Side-chain changes in a minibinder against a RimJ/RimL family acetyltransferase

The target was a protein N-acetyltransferase of the RimJ/RimL family from Lewinellaceae, or possibly one domain of it.

Target sequence: MALQPPLETERLYLRKATPDDAHFFLALLTSKGWLDNIGDRGVYTLADAKKYLEEKILPGYQVPGQGTMLCVLKSDGTIIGNTGIYDRPGLDLKDFGFAFLEAFHGQGYAFEASVANLAYAKSHGINELLAITLPTNGPSLRLLGRLGFEREKMIRLEGDPEELVLLRRTSNTTT

Starting minibinder, 73 residues: NIFLKPPTEEELRKMDIEDIKLVIYKFKIFRYMVKKAIEKSGSSDEMLIEILKELEKQLKLRKRVLKEAEEQQ

All structures and effects on binding described here were predicted by computer, and none was measured in an experiment.

The first mutant made the changes Y25N, K28Y and Y32W in the starting design, which served as the parent. The binder's Tyr25 had lain against the target's His23, Phe24, Ile79 and Leu101 and hydrogen-bonded to the Ile79 backbone. Its Lys28 had bonded to the backbone of target Asp76, and its Tyr32 to target Tyr109. Predicted affinity fell sharply, and the parent was kept. The mutant could not be placed reliably on the target. Shrinking one ring while adding bulk farther along the helix may have spoiled the fit.

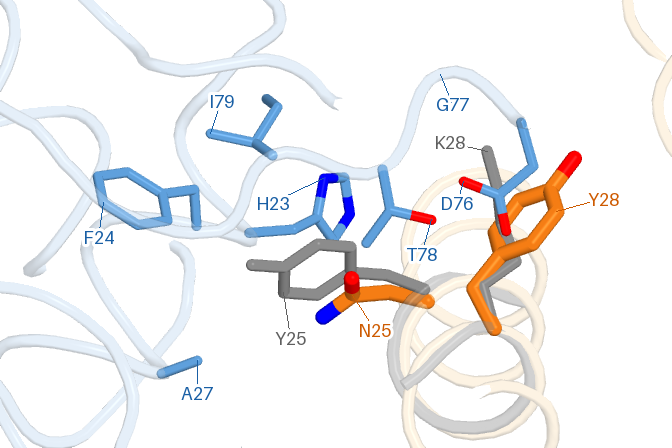
Y25N and K28Y overlaid on the parent's pose near target His23, Phe24, Asp76 and Ile79, with old side chains gray, new ones orange and target residues blue. Here and below, any dashes link polar atoms that lie close in one sampled model; the discussion ignores those that don't recur across predictions.

The second mutant combined E18D and L52A. Binder Glu18 had rested on target Leu46 and formed a salt bridge with target Lys50, while Leu52, in the binder's third helix, had no lasting contact. Predicted affinity was about the same, and neither change was adopted. The shorter Asp18 lost Leu46 but kept the salt bridge, suggesting that charge mattered more than reach here.

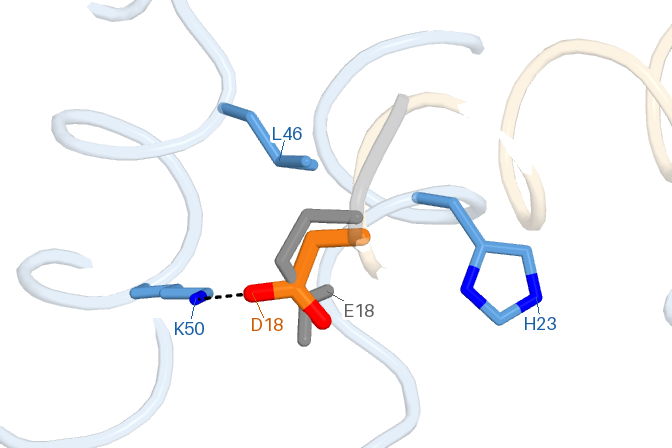
E18D beside target His23, Leu46 and Lys50.

Next came D19L, K21R and K28H. Of these binder positions only Lys28 had engaged the target steadily, through Thr78 and the Asp76 backbone. The predicted effect was strongly negative. His28 touched both residues but hydrogen-bonded to Thr78 instead, Arg21 paired with target Asp20, and Leu19 grazed target Leu46. Binder Glu18 also came near the like-charged Asp20, and binder Tyr32 lost its bond to target Tyr109. Histidine may be too short to replace lysine's backbone bond, although that change was not tested alone.

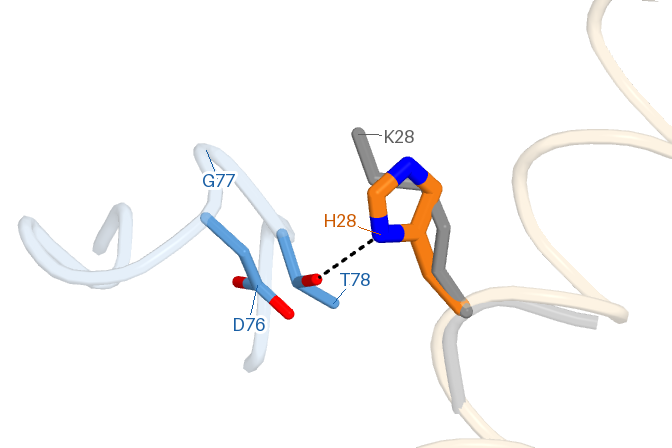
K28H with target Asp76, Gly77 and Thr78.

The changes E18D, L22G and I29K revisited the binder's salt bridge to target Lys50 and replaced two hydrophobic residues: Leu22, which had covered target His23 and Leu26, and Ile29, which had met target Phe104. This mutant was far inferior by the score, and no dependable complex emerged. Since E18D had been tolerated earlier, the other two changes were the likelier causes. Glycine removes packing and destabilizes helices, and lysine would bring a charge against a nonpolar ring.

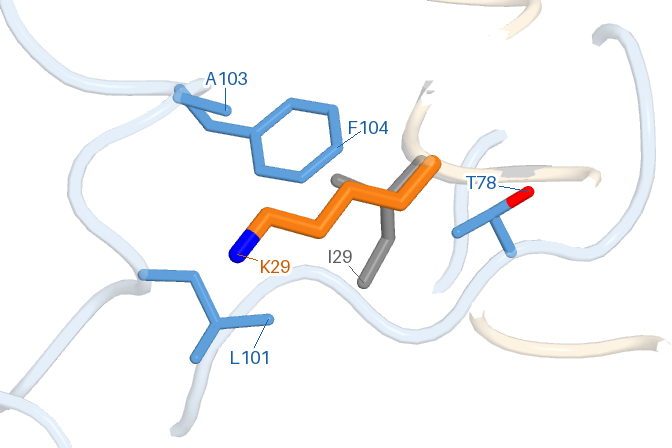
I29K superimposed on the parent's pose, near target Thr78, Leu101, Ala103 and Phe104.

Another mutant carried Y25H, M33E and A37I. In the parent, Tyr25 had occupied the site around target Ile79, Met33 had touched target Ala103, and Ala37 had no regular partner. The predicted effect was neutral, so the parent stayed. His25 packed only against target His23 but preserved the bond to the Ile79 backbone, and Glu33 still reached Ala103. Binder Lys21 gained a salt bridge to target Asp20, with binder Glu18 close by, while the bond to target Tyr109 disappeared. A smaller ring seemed adequate at position 25 if it could still hydrogen-bond.

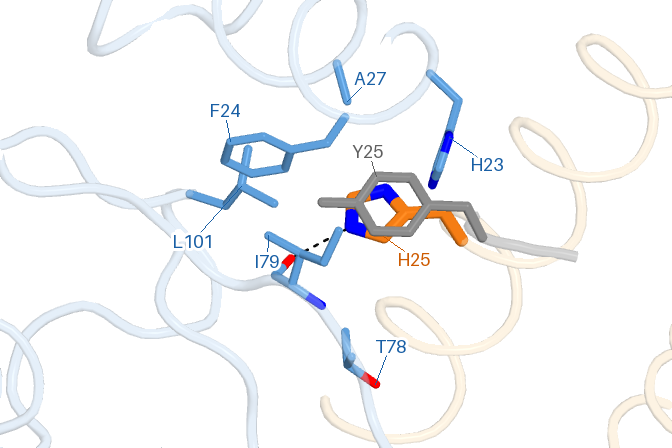
Y25H among target His23, Phe24, Ile79 and Leu101.

E18Q and L22Q put amides in place of the binder's Glu18, the partner of target Lys50, and its Leu22, which had lain over target His23 and Leu26. Predicted affinity was lower. Gln18 retained contact with target Leu46 but formed no salt bridge, Gln22 merely brushed the surface, and the bond to target Tyr109 was lost. Both the missing charge and the looser hydrophobic packing could have contributed.

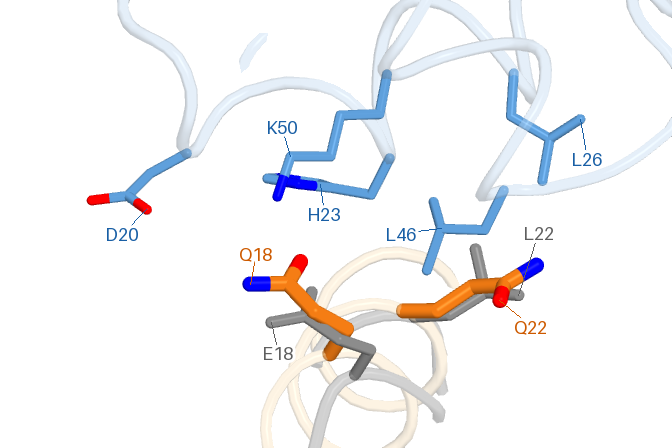
E18Q and L22Q facing target His23, Leu26, Leu46 and Lys50.

L22Y, Y32H and K36N were then made together. Besides Leu22 on target His23 and Leu26, they affected binder Tyr32, which had contacted target Leu73, Phe104 and Tyr109, and binder Lys36, which had hydrogen-bonded to target Gln107. The mutant was level with the parent by the score and was not carried forward. Tyr22 kept leucine's contacts and added target Ala27. His32 stayed against Leu73 and Phe104 and bonded to target Asp76, while Asn36 bonded to the backbone of target Ala103. Binder Lys28 slipped off target Thr78. With most packing preserved, these positions could apparently exchange polar partners at little cost.

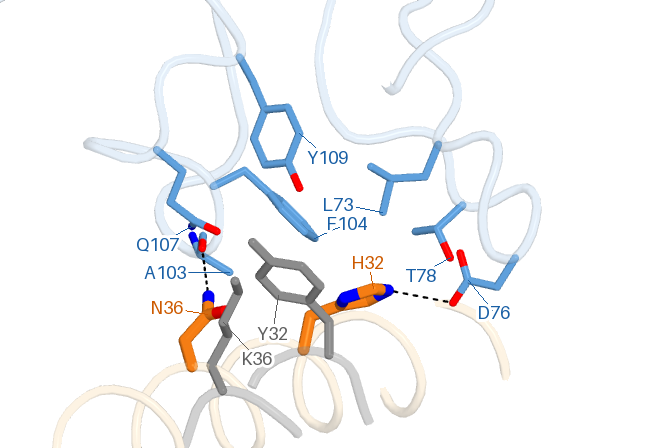
Y32H and K36N with target Leu73, Asp76, Ala103, Phe104, Gln107 and Tyr109.

The pair E18H and K36R altered both ends of the binding helix, where Glu18 had paired with target Lys50 and Lys36 with target Gln107. The predicted effect was negative. His18 made only glancing contacts. Arg36 leaned on Gln107 without a hydrogen bond, although binder Tyr32 gained one to that residue and binder Tyr25 picked up target Thr78. These additions may have been too little to offset the lost salt bridge.

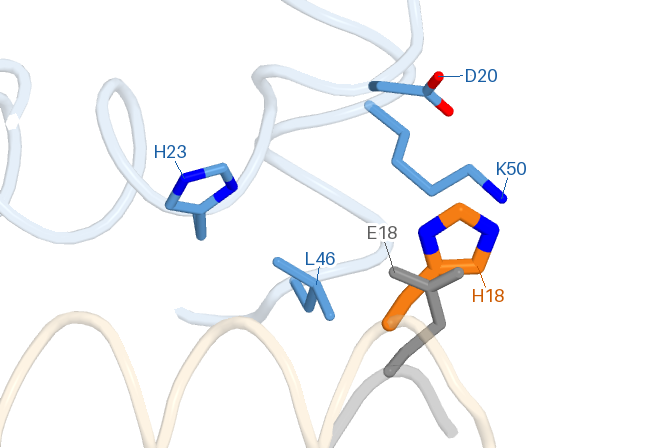
E18H near target Asp20, His23, Leu46 and Lys50.

In the mutant with L22I and R31Q, the contacts at stake were those of binder Leu22 with target His23 and Leu26, and the salt bridge from binder Arg31 to target Asp76. Predicted affinity fell. Ile22, which branches closer to the backbone, packed against target Leu46 instead, and the neutral Gln31 scarcely reached Asp76. Either the shifted packing or the loss of the ion pair could explain the result.

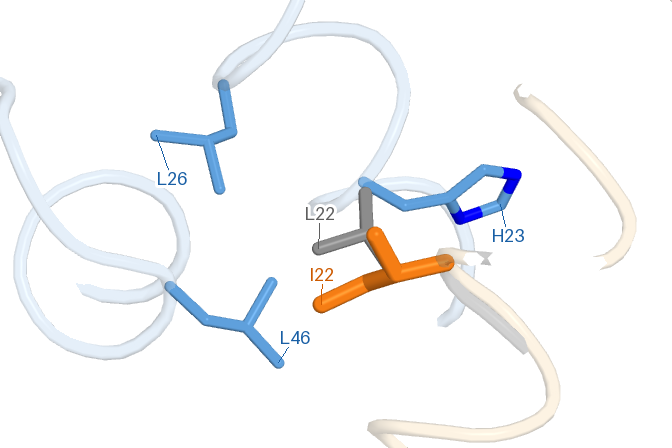
L22I alongside target His23, Leu26 and Leu46.

Y25D, M33D and K36R replaced the binder residues that had met the target at the Ile79 site, Ala103 and Gln107, respectively. Predicted affinity was much lower, and the binder's position became too uncertain for contacts to be read. Aspartate is short, charged and a poor helix former. At position 25 it probably suited neither the nonpolar surroundings nor the backbone bond that tyrosine had made.

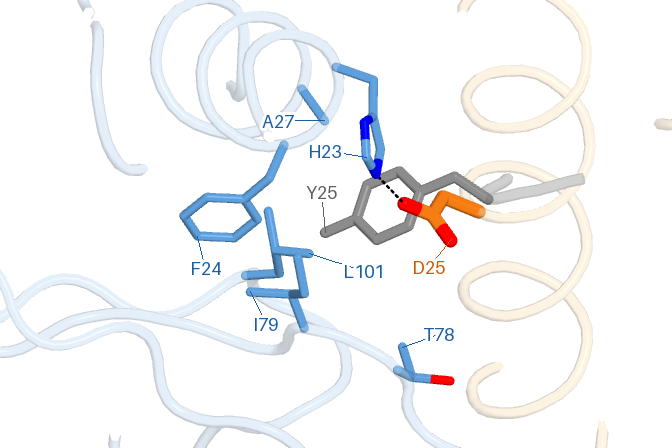
Y25D with target His23, Phe24, Ile79 and Leu101.

The next set was Y25F, A37I and K53A. Binder Tyr25 had bonded to the backbone of target Ile79, whereas binder Ala37 and Lys53 had no persistent contacts. The mutant proved inferior by the score. Phe25, lacking the hydroxyl, lost that bond and settled against target Phe24 and Ala27, and binder Leu22 left target Leu26. Ile37 and Ala53 found no partners. Set beside the tolerated histidine, this suggested that a ring alone was insufficient at position 25 and that the hydrogen bond mattered.

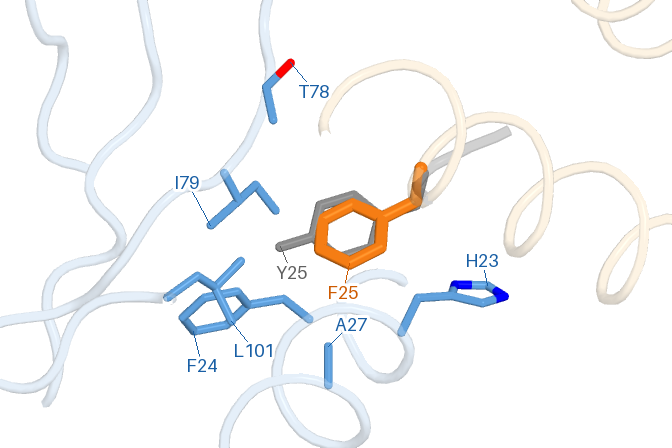
Y25F amid target His23, Phe24, Ala27 and Ile79.

Y25K, K28R and I29V changed the middle of the binding helix, where Tyr25 and Lys28 had held the target backbone at Ile79 and Asp76, and Ile29 had touched target Phe104. A large fall in predicted affinity followed, with no trustworthy binding arrangement. A flexible lysine may have been a poor substitute for the ring, and arginine and valine, though conservative choices, would have altered the reach of two neighboring contacts.

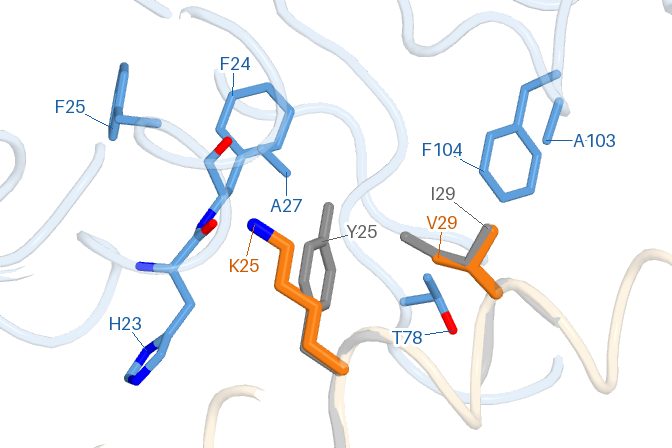
Y25K and I29V placed on the parent's pose, near target His23, Phe24, Thr78 and Phe104.

With E18Q and K36H, the binder's links from Glu18 to target Lys50 and from Lys36 to target Gln107 were varied again. The effect was predicted to be negative. Gln18 only skimmed the target, and His36 made no stable contact. New links from binder Lys21 to target Asp20 and from binder Tyr32 to Gln107 apparently did not compensate. All three mutants of this parent without an acid at position 18 had fared worse, which pointed to the Lys50 salt bridge, though each carried a second change.

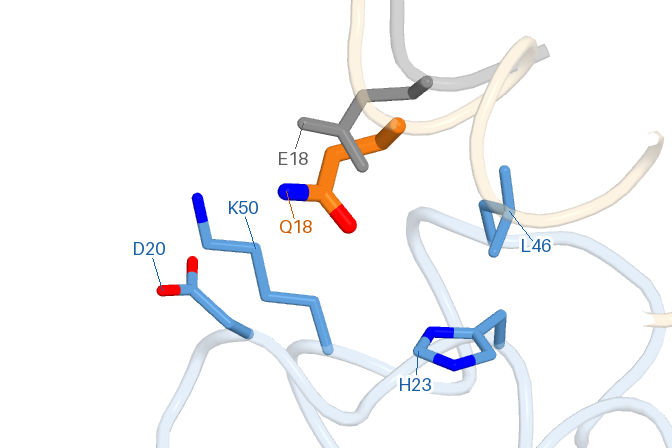
E18Q next to target Asp20, His23, Leu46 and Lys50.

K21R, Y25H and Y32F were tested in combination. Binder Lys21 had lacked a steady partner, Tyr25 had filled the site at target Ile79, and Tyr32 had packed against target Leu73 and Phe104 while bonding to Tyr109. Predicted affinity rose, and this mutant became the parent. Arg21 lay along target Asp20 and His23 and formed a salt bridge with Asp20, although binder Glu18 also approached that acid. His25 touched target His23 and Phe24 and kept the Ile79 bond, while Phe32 met target Phe104 and Gln107. Arginine's added contacts were a plausible source of the gain, but no change was isolated, and K21R had earlier appeared in a much poorer mutant that lacked Lys28.

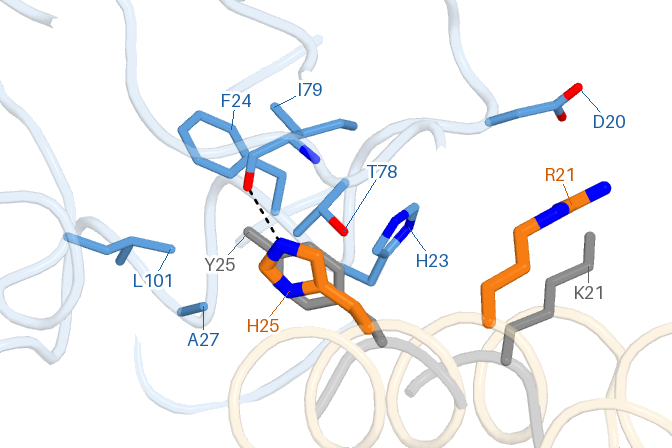
Y25H and K21R with target Asp20, His23, Phe24 and Ile79.

The new parent received M47A and R62Q in its third helix, where neither Met47 nor Arg62 had been in steady contact with the target. The predicted effect was positive, and both changes joined the previous three in the parent. Ala47 and Gln62 likewise stayed off the interface, while binder Leu22 lost target Leu26 and binder Lys36 lost its bond to target Gln107. The contacts did not explain the improvement.

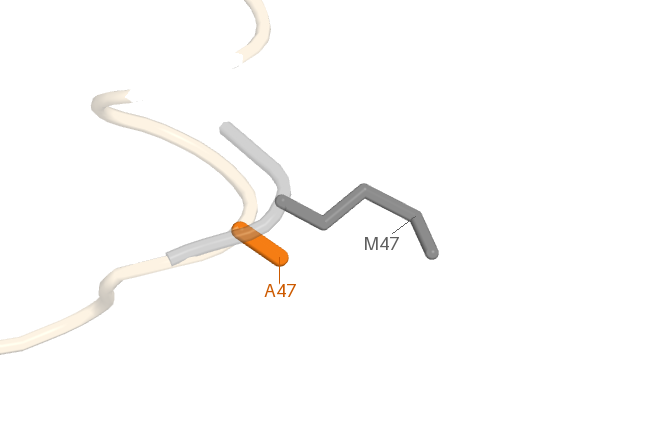
M47A, with no target residue near enough to be drawn.

R21F, K28Q and F32Y followed. In the parent, Arg21 had paired with target Asp20, Lys28 had bonded to the backbone of target Asp76, and Phe32 had rested on target Leu73, Phe104 and Gln107. By the score this mutant was greatly inferior, and it was dropped. It had no well-defined position on the target. Because tyrosine had served at position 32 before, suspicion fell on the removal of two positive side chains from beside the target's aspartates.

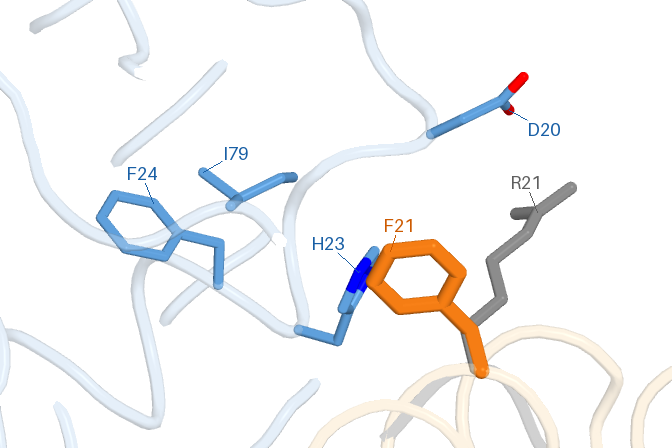
R21F overlaid on the parent's pose, by target Asp20, His23, Phe24 and Ile79.

K28R, I29F and M33I were made in the same parent, whose Lys28 had contacted target Asp76 and Thr78, with Ile29 on target Phe104 and Met33 on target Ala103. Predicted affinity fell steeply, and the modelled complex was unreliable. Charge and hydrophobic character had been conserved, so shape was the likelier problem, with arginine and phenylalanine perhaps crowding the center of the interface.

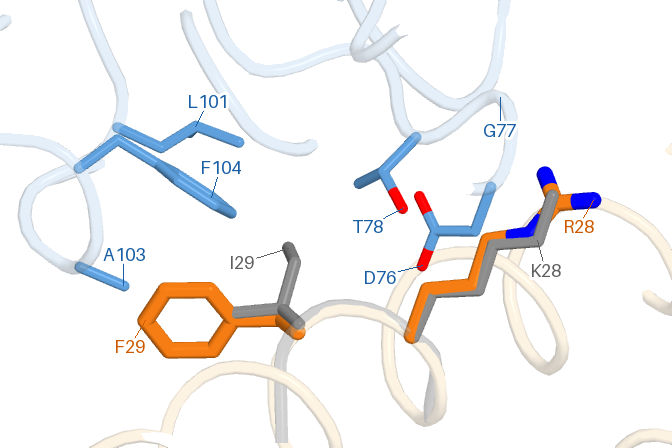
I29F and K28R set on the parent's pose, near target Asp76, Thr78, Leu101 and Phe104.

A further mutant contained K28P, I29F and K36R. The parent's Lys28 had held the backbone of target Asp76 and its Ile29 had met target Phe104, while its Lys36 hardly reached target Gln107. Predicted affinity was far lower, and the parent was retained. No credible placement was found. Proline cannot supply lysine's hydrogen bond and probably distorted the helix, and the larger Phe29 may have added to the difficulty.

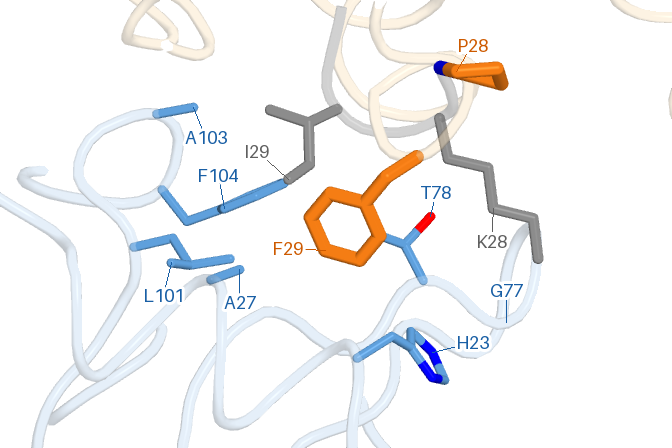
I29F and K28P mapped onto the parent's pose, near target Gly77, Thr78, Leu101 and Phe104.

The best design therefore carried K21R, Y25H, Y32F, M47A and R62Q. It was far superior to the starting design by the score, and its interface was predicted with confidence.

Final sequence: NIFLKPPTEEELRKMDIEDIRLVIHKFKIFRFMVKKAIEKSGSSDEALIEILKELEKQLKLQKRVLKEAEEQQ

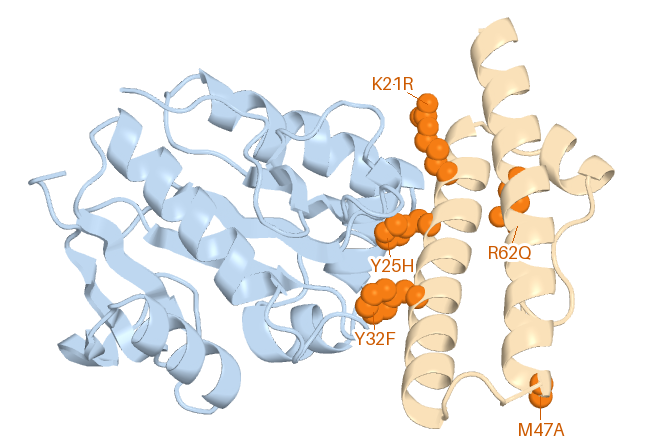
The final complex, with the target pale blue, the binder pale orange and side chains that differ from the start shown as orange spheres.

Overall, the predictions favored an interface carried by the binder's second helix, with two hydrogen bonds to the target backbone: one from histidine or tyrosine at position 25 to Ile79, and one from lysine at 28 to Asp76. Around these they favored arginines at 21 and 31, facing target Asp20 and Asp76, leucine or tyrosine at 22 against target His23, and isoleucine at 29 and a single aromatic ring at 32 against target Phe104. An acid at 18 seemed useful in the starting design, although its salt bridge was absent from the final one. Binder positions 33 and 36 accepted some polar replacements. Because changes always came in groups, these preferences remained inferences. The predictions argued against losing the ring or its hydrogen bond at 25, placing glycine, glutamine or isoleucine at 22, and above all replacing the binder's Lys28 or Ile29, since every mutant that did so had much lower predicted affinity.